Designing an antibody Fv against an archaeal DUF2203 protein

How does an antibody grip a surface where oily and charged side chains lie side by side? The DUF2203 domain-containing protein of a Candidatus Diapherotrites archaeon offers a helical face mixing aliphatic and acidic residues, bordered by largely polar loops. Burying carbon is generally favorable, but a polar group stripped of water needs a new partner. All structures and binding effects here come from a prediction model, so they are plausible guesses and not measurements.

Target sequence: MTRRYFTLAEAQRALPKVKLHLEKLMALQDEVIALSGVKVHAEQMDLTAHVLAININKRFHELSFKYYAELEAVTKLGVHIKDVSQGIVDFYSKLGEKDIMLCWQFDEPAILHYHTEEDGFEGRKPIQELNQKLAEEIRSLL

Starting design: VH: QVQLVQSGAEVKKPGASVKVSCKASGYSDHYRLMHWVRQAPGQRPEWMGWIGSLLEFAKYSQKFQDRVNLTRDTSASTVFMELINLRFEDTAIYYCIRSYLGFPWGQGTLVTVSS VL: EIVLTQSPLSLPVTLGQPASISCRSSQDPLPKYKNSSFNWFQQRPGQSPRRLIYKISNRDSGVPDRFSGSGSGTDFTLRISRVEAEDIGVYYCMQLPGLILTFGQGTRLEIK

In silico complex, binder last:
């Protein structure tokens, strides 16, 4: 499957569906972490403690399966999840021939930032700078 | 943006109990895992526990596990922290905190334990 | 069982000057939890804490760029390049391994 590139408009239109899957991923991640913190306390592993440990492991794997099912669903949209806990996703896009990332963090009202792959989330810039850079690039060809 | 609104200040006697509510305003469909901490005057915040949203179970700090109970009312978008057998040293501001996404804190609930 | 130790506990600073706050974690390190959050919180007088920094060095939305975080292993630093009057308050480092919130003692920033 080749990399999907988005225009800003395409990425903005995809955002509601991405948000829905990301919400589920974040909730599932919380619950998987919460379950992994449950310990079977037994000085000696008798049958009762062993059965309890098995049931905890079964539930952990069940939730993990649901997590990866949601991860697959968002990945098939062509979106790159950078950080589930912080709700950070990237959409590949282009500035001329260059690859850029349209960057969104959960609860932001829209896609308002971009970055290069090298700059990452910390180096993201306002989307308005894309128009300025494009205008400058066109002028340099004249 | 989620807002966490807590119930008002309480004055209690030693040996009583208190139940503090925390309601997520403007965010009703998903309840992320919710923490509770307390902050005594001049002290650092102290973690008391959390309650999950999907599994509906809680994890408690070892210090509080015998006296704290966390519950959730999904129909009201509300989480509750109950602390029983109150002591003078339980005087503090109690906060709910949503896990991740900026770790938003409620406004705090002052609980004063005095005779 | 992680303990976070902040230094200094009290930090008087002249307006416009830099400030630096250190936090040391008692546990060295958790390589598979490298992005288990190391955070900095600001608590202004009479307010709830707000997050400034997550994942060691990432500023939260709306946090001025005069705030920066750095660190590795067990040693972490919050820097304010130019202290402003609104920066008065108590600053806490925080980690949450296994979703257990652990705070440092706090550093009280005061204007002198």
């Amino acid at each position: 499957m080749t990399r999907r590139y988005f225009t800003l408009a395409e990425a903005q239109r995809a955002l509601p569906k991405v948000k829905l899957h990301l919400e589920k991923l974040m909730a599932l991640q919380d619950e998987v972490i919460a379950l992994s913190g449950v310990k079977v306390h037994a000085e000696q592993m008798d049958l009762t403690a062993h059965v309890l440990a098995i049931n905890i492991n079964k539930r952990f794997h069940e939730l993990s399966f649901k997590y990866y099912a949601e991860l697959e669903a968002v990945t098939k949209l062509g979106v790159h999840i950078k950080d589930v806990s912080q709700g950070i996703v990237d959409f590949y896009s282009k500035l001329g021939e260059k690859d850029i990332m349209l960057c969104w963090q959960f609860d932001e009202p829209a896609i308002l930032h971009y970055h290069t792959e090298e700059d990452g989330f910390e180096g993201r810039k306002p989307i308005q700078e894309l128009n300025q850079k494009l205008a400058e690039e066109i002028r340099s060809l004249l | 943006q989620v807002q966490l609104v807590q119930s008002g200040a309480e004055v209690k006697k030693p040996g009583a109990s208190v139940k503090v509510s925390c309601k997520a305003s403007g965010y009703s469909d998903h309840y992320r895992l919710m923490h509770w901490v307390r902050q005594a005057p001049g002290q650092r915040p102290e973690w008391m526990g959390w309650i999950g949203s999907l599994l509906e179970f809680a994890k408690y700090s070892q210090k509080f596990q015998d006296r704290v109970n966390l519950t959730r009312d999904t129909s009201a978008s509300t989480v509750f922290m109950e602390l029983i057998n109150l002591r003078f040293e339980d005087t503090a501001i109690y906060y709910c905190i949503r896990s991740y996404l900026g770790f938003p804190w409620g406004q705090g609930t002052l609980v004063t334990v005095s005779s | 069982e992680i303990v976070l130790t902040q230094s200094p506990l009290s930090l008087p600073v002249t307006l416009g000057q830099p400030a630096s706050i250190s936090c040391r974690s008692s546990q060295d390190p958790l390589p598979k939890y490298k992005n288990s959050s190391f955070n900095w919180f600001q608590q202004r007088p009479g307010q709830s804490p707000r997050r400034l920094i997550y994942k060691i060095s990432n500023r939260d939305s709306g946090v001025p760029d005069r705030f920066s975080g750095s660190g590795s292993g067990t040693d972490f630093t919050l820097r304010i390049s130019r202290v402003e009057a609104e920066d008065i308050g108590v600053y806490y480092c925080m980690q949450l391994p296994g979703l257990i919130l652990t705070f440092g003692q706090g550093t009280r920033l005061e204007i002198k």

Numbering is sequential along each chain. Binder residues are marked VH or VL, and unmarked residues belong to the target. Each variant is built on and compared with the best design so far, called the reference.

1. What happens with VH R32N, which replaces a CDR-H1 arginine that only grazes the target's Met26 and Ala27? Predicted binding is weaker. The variant cannot be placed reliably, so its contacts offer no explanation, though the lost positive charge may have suited the nearby Asp30.

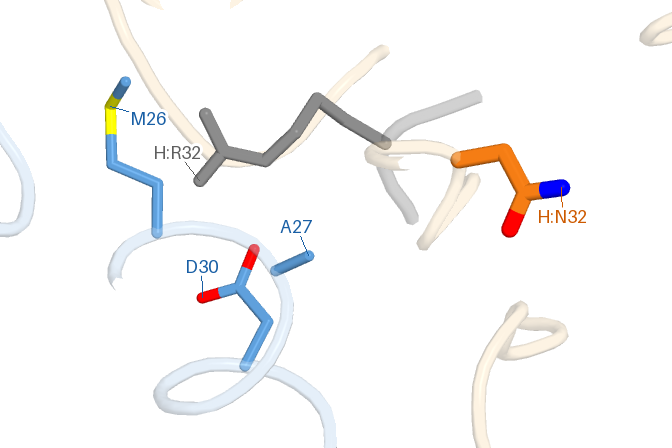
VH R32N beside Met26, Ala27 and Asp30, with the old side chain gray, the new one orange and target residues blue. Only one of the repeated predictions is pictured each time, with dashes for its possible hydrogen bonds; the text follows the consensus of the predictions, so the two can differ.

2. How does VH R32I+W50V fare, changing that same arginine along with a CDR-H2 tryptophan that rests on Ala34? Computed binding goes down. Again no trustworthy arrangement emerges. Losing either the charge or the broad aromatic surface could be responsible, and the pair does not separate them.

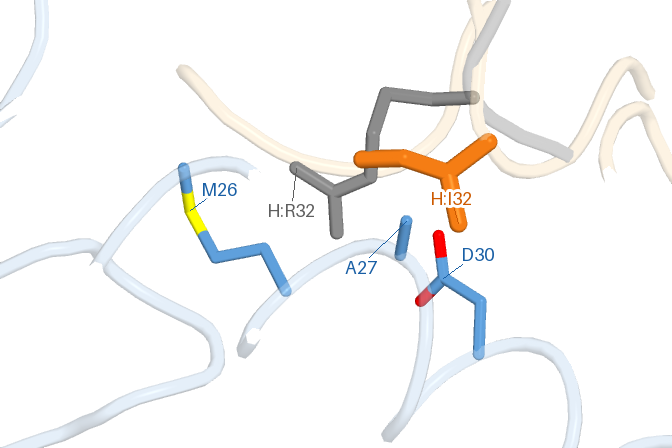
VH R32I laid onto the reference's pose, with target Met26, Ala27 and Asp30.

3. VH Tyr100 in CDR-H3 lies against Ser85, so what follows when VH Y100G removes its side chain? Predicted affinity is higher, and this variant becomes the reference. The glycine makes no lasting contact and VL Asn58 leaves Glu122, but VH Arg32 settles against Ala27 and VH Ser99 hydrogen-bonds to Asp30. A smaller, more flexible residue probably lets its neighbors sit better against the helix.

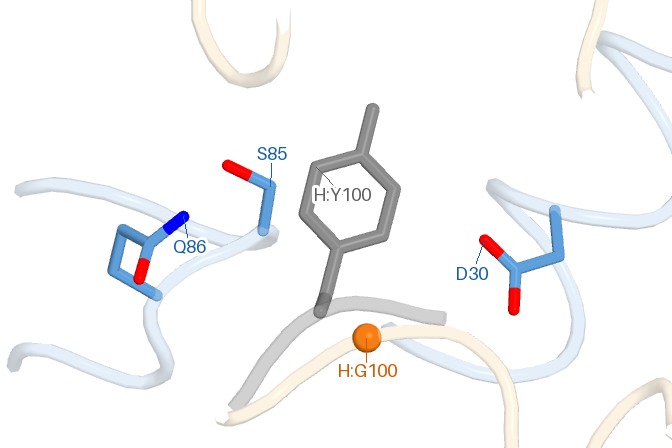
VH Y100G with target Asp30, Ser85 and Gln86.

4. What about VH L33A, trimming a CDR-H1 leucine that just brushes Asp30, Glu31 and Ala34? The change is predicted to diminish binding. Alanine keeps no regular contact with the target, although VH Trp50 now meets Glu31. The leucine seems to fill useful space despite its light touch.

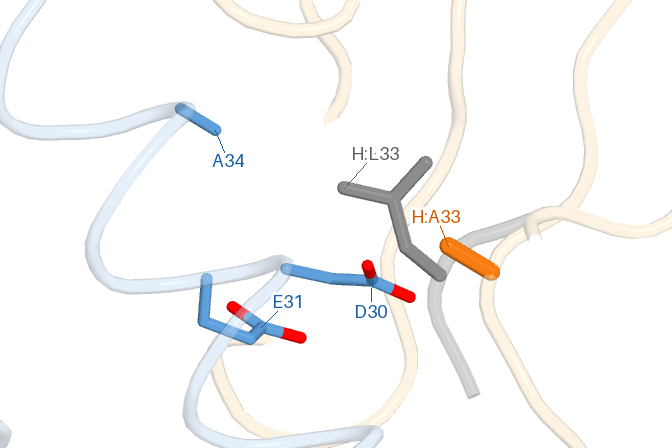
VH L33A with target Asp30, Glu31 and Ala34.

5. VH His30 in CDR-H1 has no consistent target partner, while VH Leu55 in CDR-H2 lies against Glu31, Leu35 and Leu63 and hydrogen-bonds to Glu31 through its backbone. What does VH H30T+L55I do? Predicted binding is stronger, and both changes are kept. The threonine is also free of the target, and the isoleucine retains the backbone bond and the Leu35 contact. Elsewhere, VH Tyr27 gains Phe106 and VH Leu54 gains Ala27. The loops may seat better, but neither change can be credited alone.

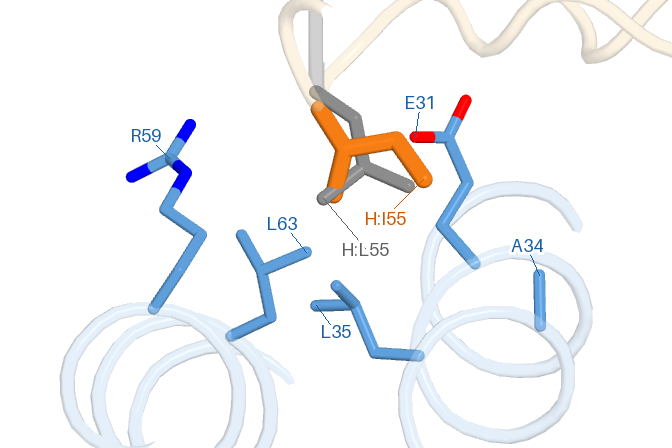
VH L55I with target Glu31, Ala34, Leu35, Arg59 and Leu63.

6. VH Tyr27 in CDR-H1 touches Lys19, Glu23 and Phe106 and hydrogen-bonds to Glu23, while VH Ile55 holds Leu35 and bonds to Glu31. Where does VH Y27W+I55R lead? Computed binding goes down sharply. No dependable complex is available to inspect. Tryptophan lacks the tyrosine hydroxyl, and arginine brings charge to a leucine contact, so either could be costly.

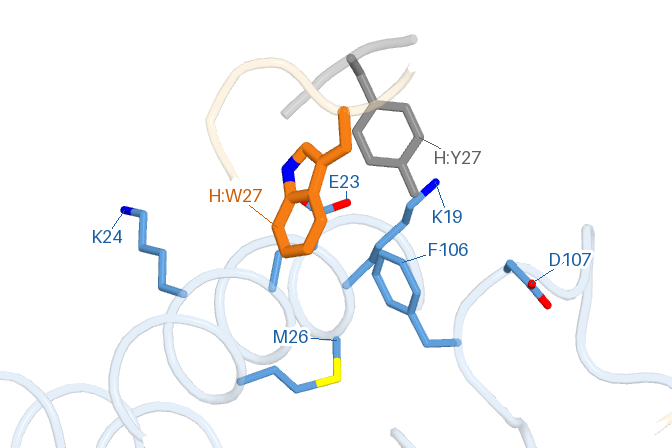
VH Y27W with target residues including Lys19, Glu23 and Phe106.

7. What comes of VH G52Y + VL Y54R, changing a CDR-H2 glycine that skims Glu31 and a framework tyrosine that leans on Gln86? Predicted affinity is far lower. The binding geometry is too uncertain to read. A large ring may not fit where glycine sits, and arginine may be a poor substitute for the tyrosine's flat face.

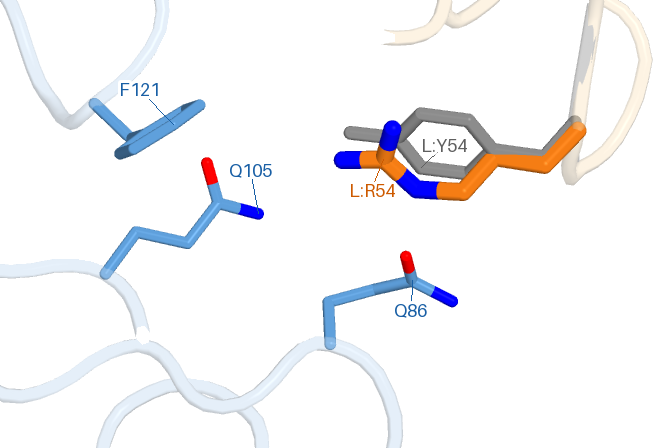
VL Y54R laid onto the reference's pose, with target Gln86, Gln105 and Phe121.

8. VL Gly98 in CDR-L3 makes no sustained contact with the target. What if VL G98Y puts a ring there? The change is predicted to boost binding and joins the reference. The tyrosine lies over Ser36 and Gly37, while VL Asn35 gains a hydrogen bond to Gln29 and contact with Ile33. The small residues at the helix's end probably leave an open surface that a ring can cover.

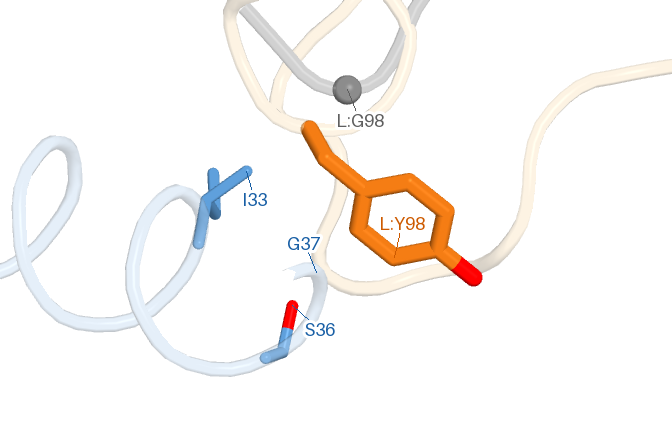
VL G98Y with target Ile33, Ser36 and Gly37.

9. With that CDR-L1 asparagine now bonded to Gln29 and touching Ile33, how does VL N35F turn out? Predicted binding is about the same, so the reference keeps asparagine. Phenylalanine still touches Ile33 but cannot make the hydrogen bond. Either the bond is worth little or the extra nonpolar surface offsets its loss.

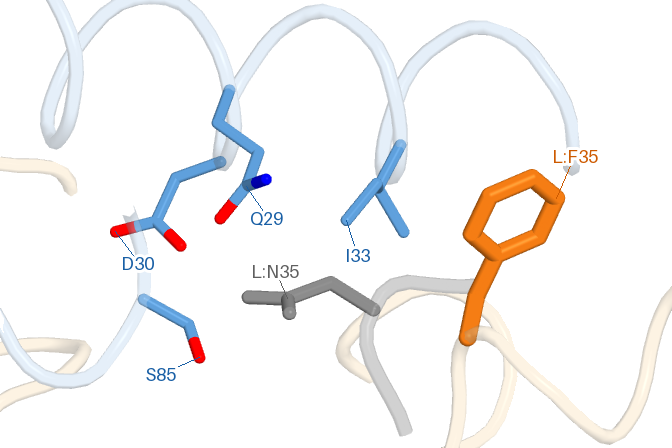
VL N35F with target Gln29, Asp30, Ile33 and Ser85.

10. VH Ser53 in CDR-H2 hydrogen-bonds to Glu31 through its backbone, and VH Ser99 in CDR-H3 bonds to Asp30. What is the effect of VH S53A+S99T? Computed binding goes up, and the pair is carried forward. Alanine keeps the backbone bond, which needs no hydroxyl, while threonine only grazes Asp30. VH Trp50 gains Val38, and VH Ile55 gains Arg59 and Leu63. In exchange, VH Phe57 leaves Leu35, VH Leu101 leaves Met26 and VL Asn35 loses its bond to Gln29. Closer packing around CDR-H2 may outweigh these losses, though which change drives it is unknown.

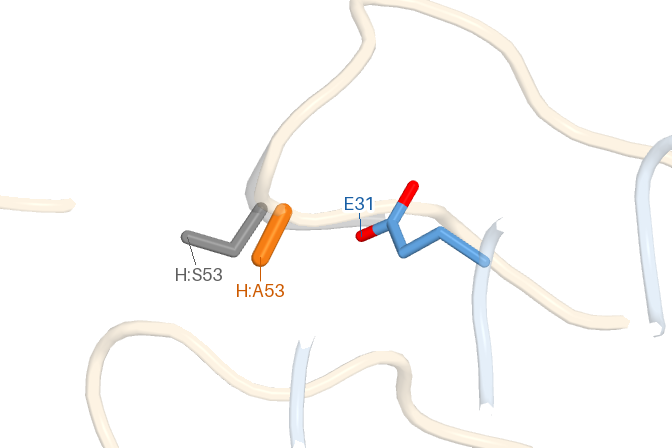
VH S53A with target Glu31.

11. VL Lys55 in CDR-L2 forms a salt bridge with Asp83. How does VL K55H compare? Predicted binding is much weaker. Histidine finds no stable partner, and VH Leu101 loses its backbone-to-backbone hydrogen bond with Ser85, although it regains Met26 and VH Thr99 bonds to Asp30. Being shorter and mostly uncharged, histidine probably cannot serve the aspartate as lysine does.

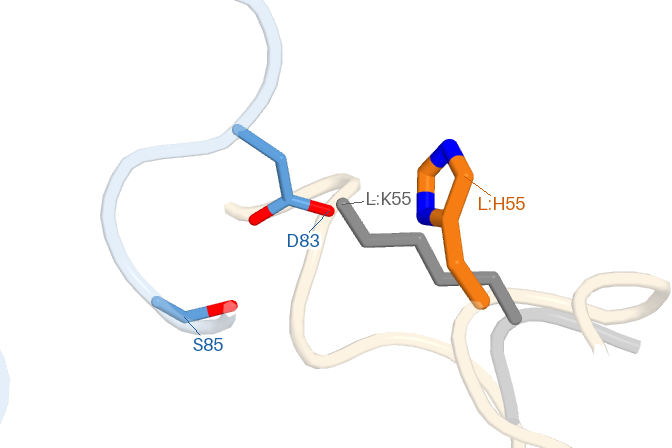
VL K55H with target Asp83 and Ser85.

12. Next door, what does VL Y54Q do in place of the tyrosine resting on Gln86? Predicted affinity is lower. Glutamine still touches Gln86, and hydrogen bonds appear from VL Lys55 to Ser85 and from VH Thr99 to Asp30. However, VH Leu101 loses its bond to Ser85, VH Ile55 leaves Arg59, and VH Phe57 trades Val38 for Leu35. The rigid ring may help position the wider interface.

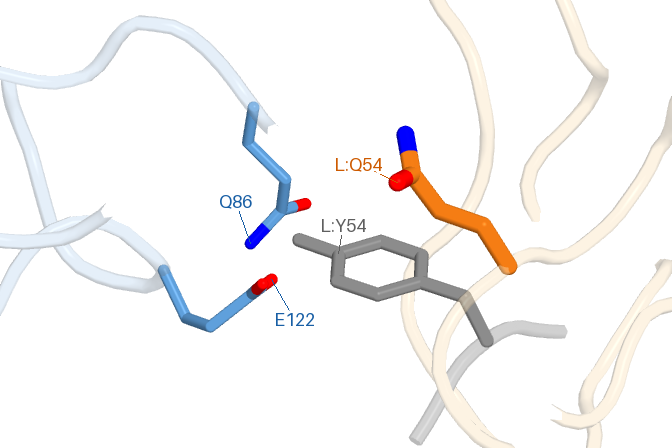
VL Y54Q with target Gln86 and Glu122.

13. VH Leu54 in CDR-H2 nestles among Ala27, Leu28 and Glu31, with backbone bonds to Glu31 and Arg59. What happens in VH L54I + VL Y54R, which also replaces the tyrosine on Gln86? The pair is predicted to diminish binding greatly. Isoleucine keeps the packing but loses the Arg59 bond, while the arginine touches and hydrogen-bonds to Gln86. Among other shifts, VH Leu101 loses Ser85 and Gln105, and VH Asp29 gains a backbone bond to Glu23 while bringing like charges together. Both variants with VL Arg54 fare badly, which casts suspicion on it, but neither tests it alone.

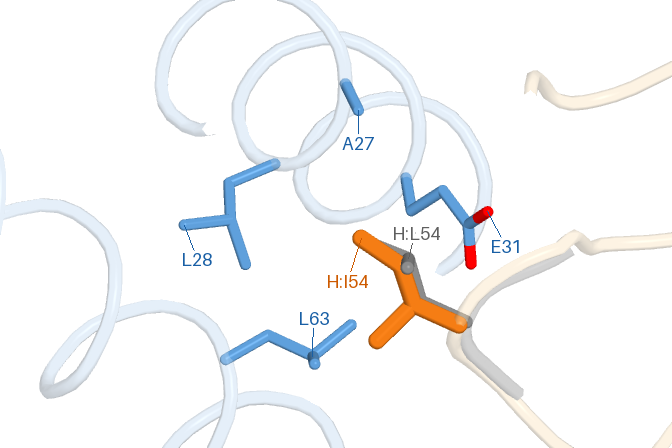
VH L54I with target Ala27, Leu28, Glu31 and Leu63.

14. And VH G52A+L54M, changing that same leucine along with the glycine that skims Glu31? Computed binding goes down. Alanine still only skims Glu31. Methionine keeps the leucine's packing and reaches Leu63, but VH Ile55 loses that contact, the backbone bond to Arg59 disappears, and VH Asp29 again nears Glu23. Since both replacements of VH Leu54 lose the Arg59 bond, leucine's shape may matter, although each comes with a second change.

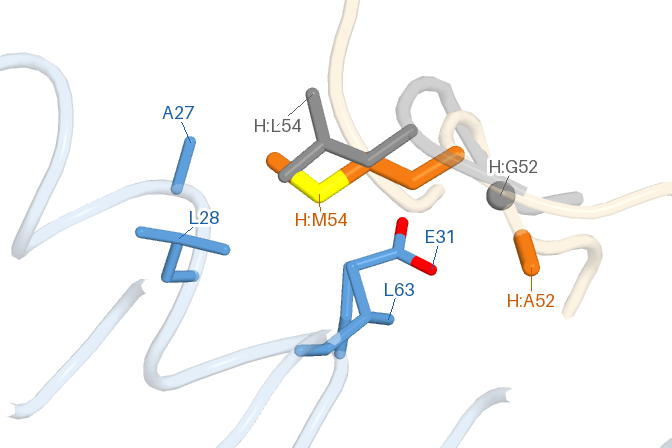
VH G52A+L54M with target Ala27, Leu28, Glu31 and Leu63.

15. VH Tyr31 in CDR-H1 makes only glancing contact with Ala27. What does the larger ring of VH Y31W bring? Predicted binding is weaker. Tryptophan has no persistent target contact. VH Ser28 bonds to Glu23 and VH Thr99 engages Asp30, but VH Ile55 loses Arg59 and VH Leu101 loses Ser85 and Gln105. The effect looks indirect, perhaps arising from a shift in neighboring loops.

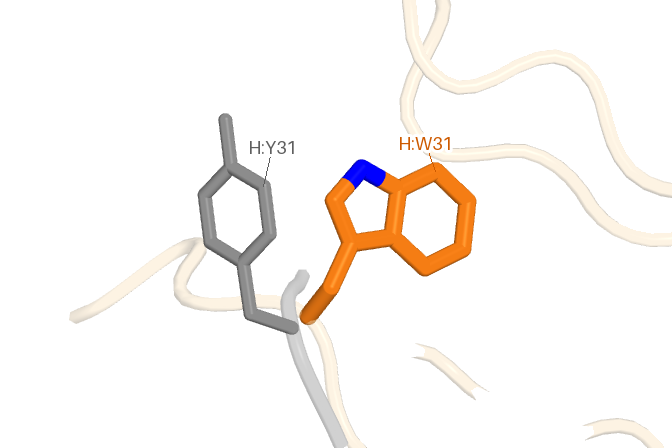
VH Y31W, with no target residue near enough to be drawn.

The best design overall is variant 10, which carries VH H30T+S53A+L55I+S99T+Y100G and VL G98Y. Its predicted binding is far stronger than the starting design's, and its interface is modelled with confidence.

Final design: VH: QVQLVQSGAEVKKPGASVKVSCKASGYSDTYRLMHWVRQAPGQRPEWMGWIGALIEFAKYSQKFQDRVNLTRDTSASTVFMELINLRFEDTAIYYCIRTGLGFPWGQGTLVTVSS VL: EIVLTQSPLSLPVTLGQPASISCRSSQDPLPKYKNSSFNWFQQRPGQSPRRLIYKISNRDSGVPDRFSGSGSGTDFTLRISRVEAEDIGVYYCMQLPYLILTFGQGTRLEIK

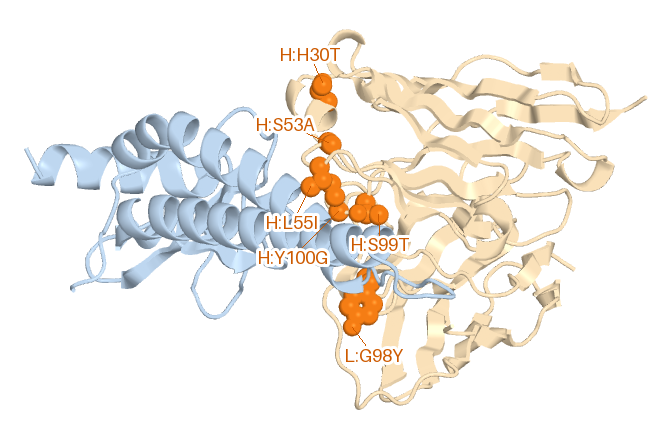
The final complex, with the target pale blue, the binder pale orange and side chains that differ from the start as orange spheres.

What, then, does this target want? Along its helices, the predictions favor nonpolar side chains on a backbone that supplies hydrogen bonds. VH Ala53, VH Leu54 and VH Ile55 all bond to Glu31 through the main chain, and the latter two cover Ala27, Leu28, Leu35 and Leu63. VH Trp50 and VH Phe57 add aromatic packing around Val38, VH Leu33 fills space beside Asp30, and VL Leu99 and VL Tyr98 extend the cover from Ile33 to Gly37.

At the acidic positions, the predictions favor long, positive side chains, with VL Lys55 facing Asp83 and VH Arg32 facing Asp30. Near the target's loops, they favor a ring at VL 54 against Gln86, which also bonds to VL Arg51, and glycine over tyrosine at VH 100. The backbone bond from VH Leu101 to Ser85 appears worth preserving, since several variants with lower predicted affinity lose it.

The predictions disfavor giving up those positive charges, shrinking VH Leu33, replacing VL Tyr54 or enlarging VH Tyr31. Paired changes also argue, less certainly, against replacing VH Leu54, adding bulk at VH 52 or putting charge at VH 55. Extra hydrogen bonds do not by themselves raise predicted affinity here, and the fit of the whole interface seems to count for more.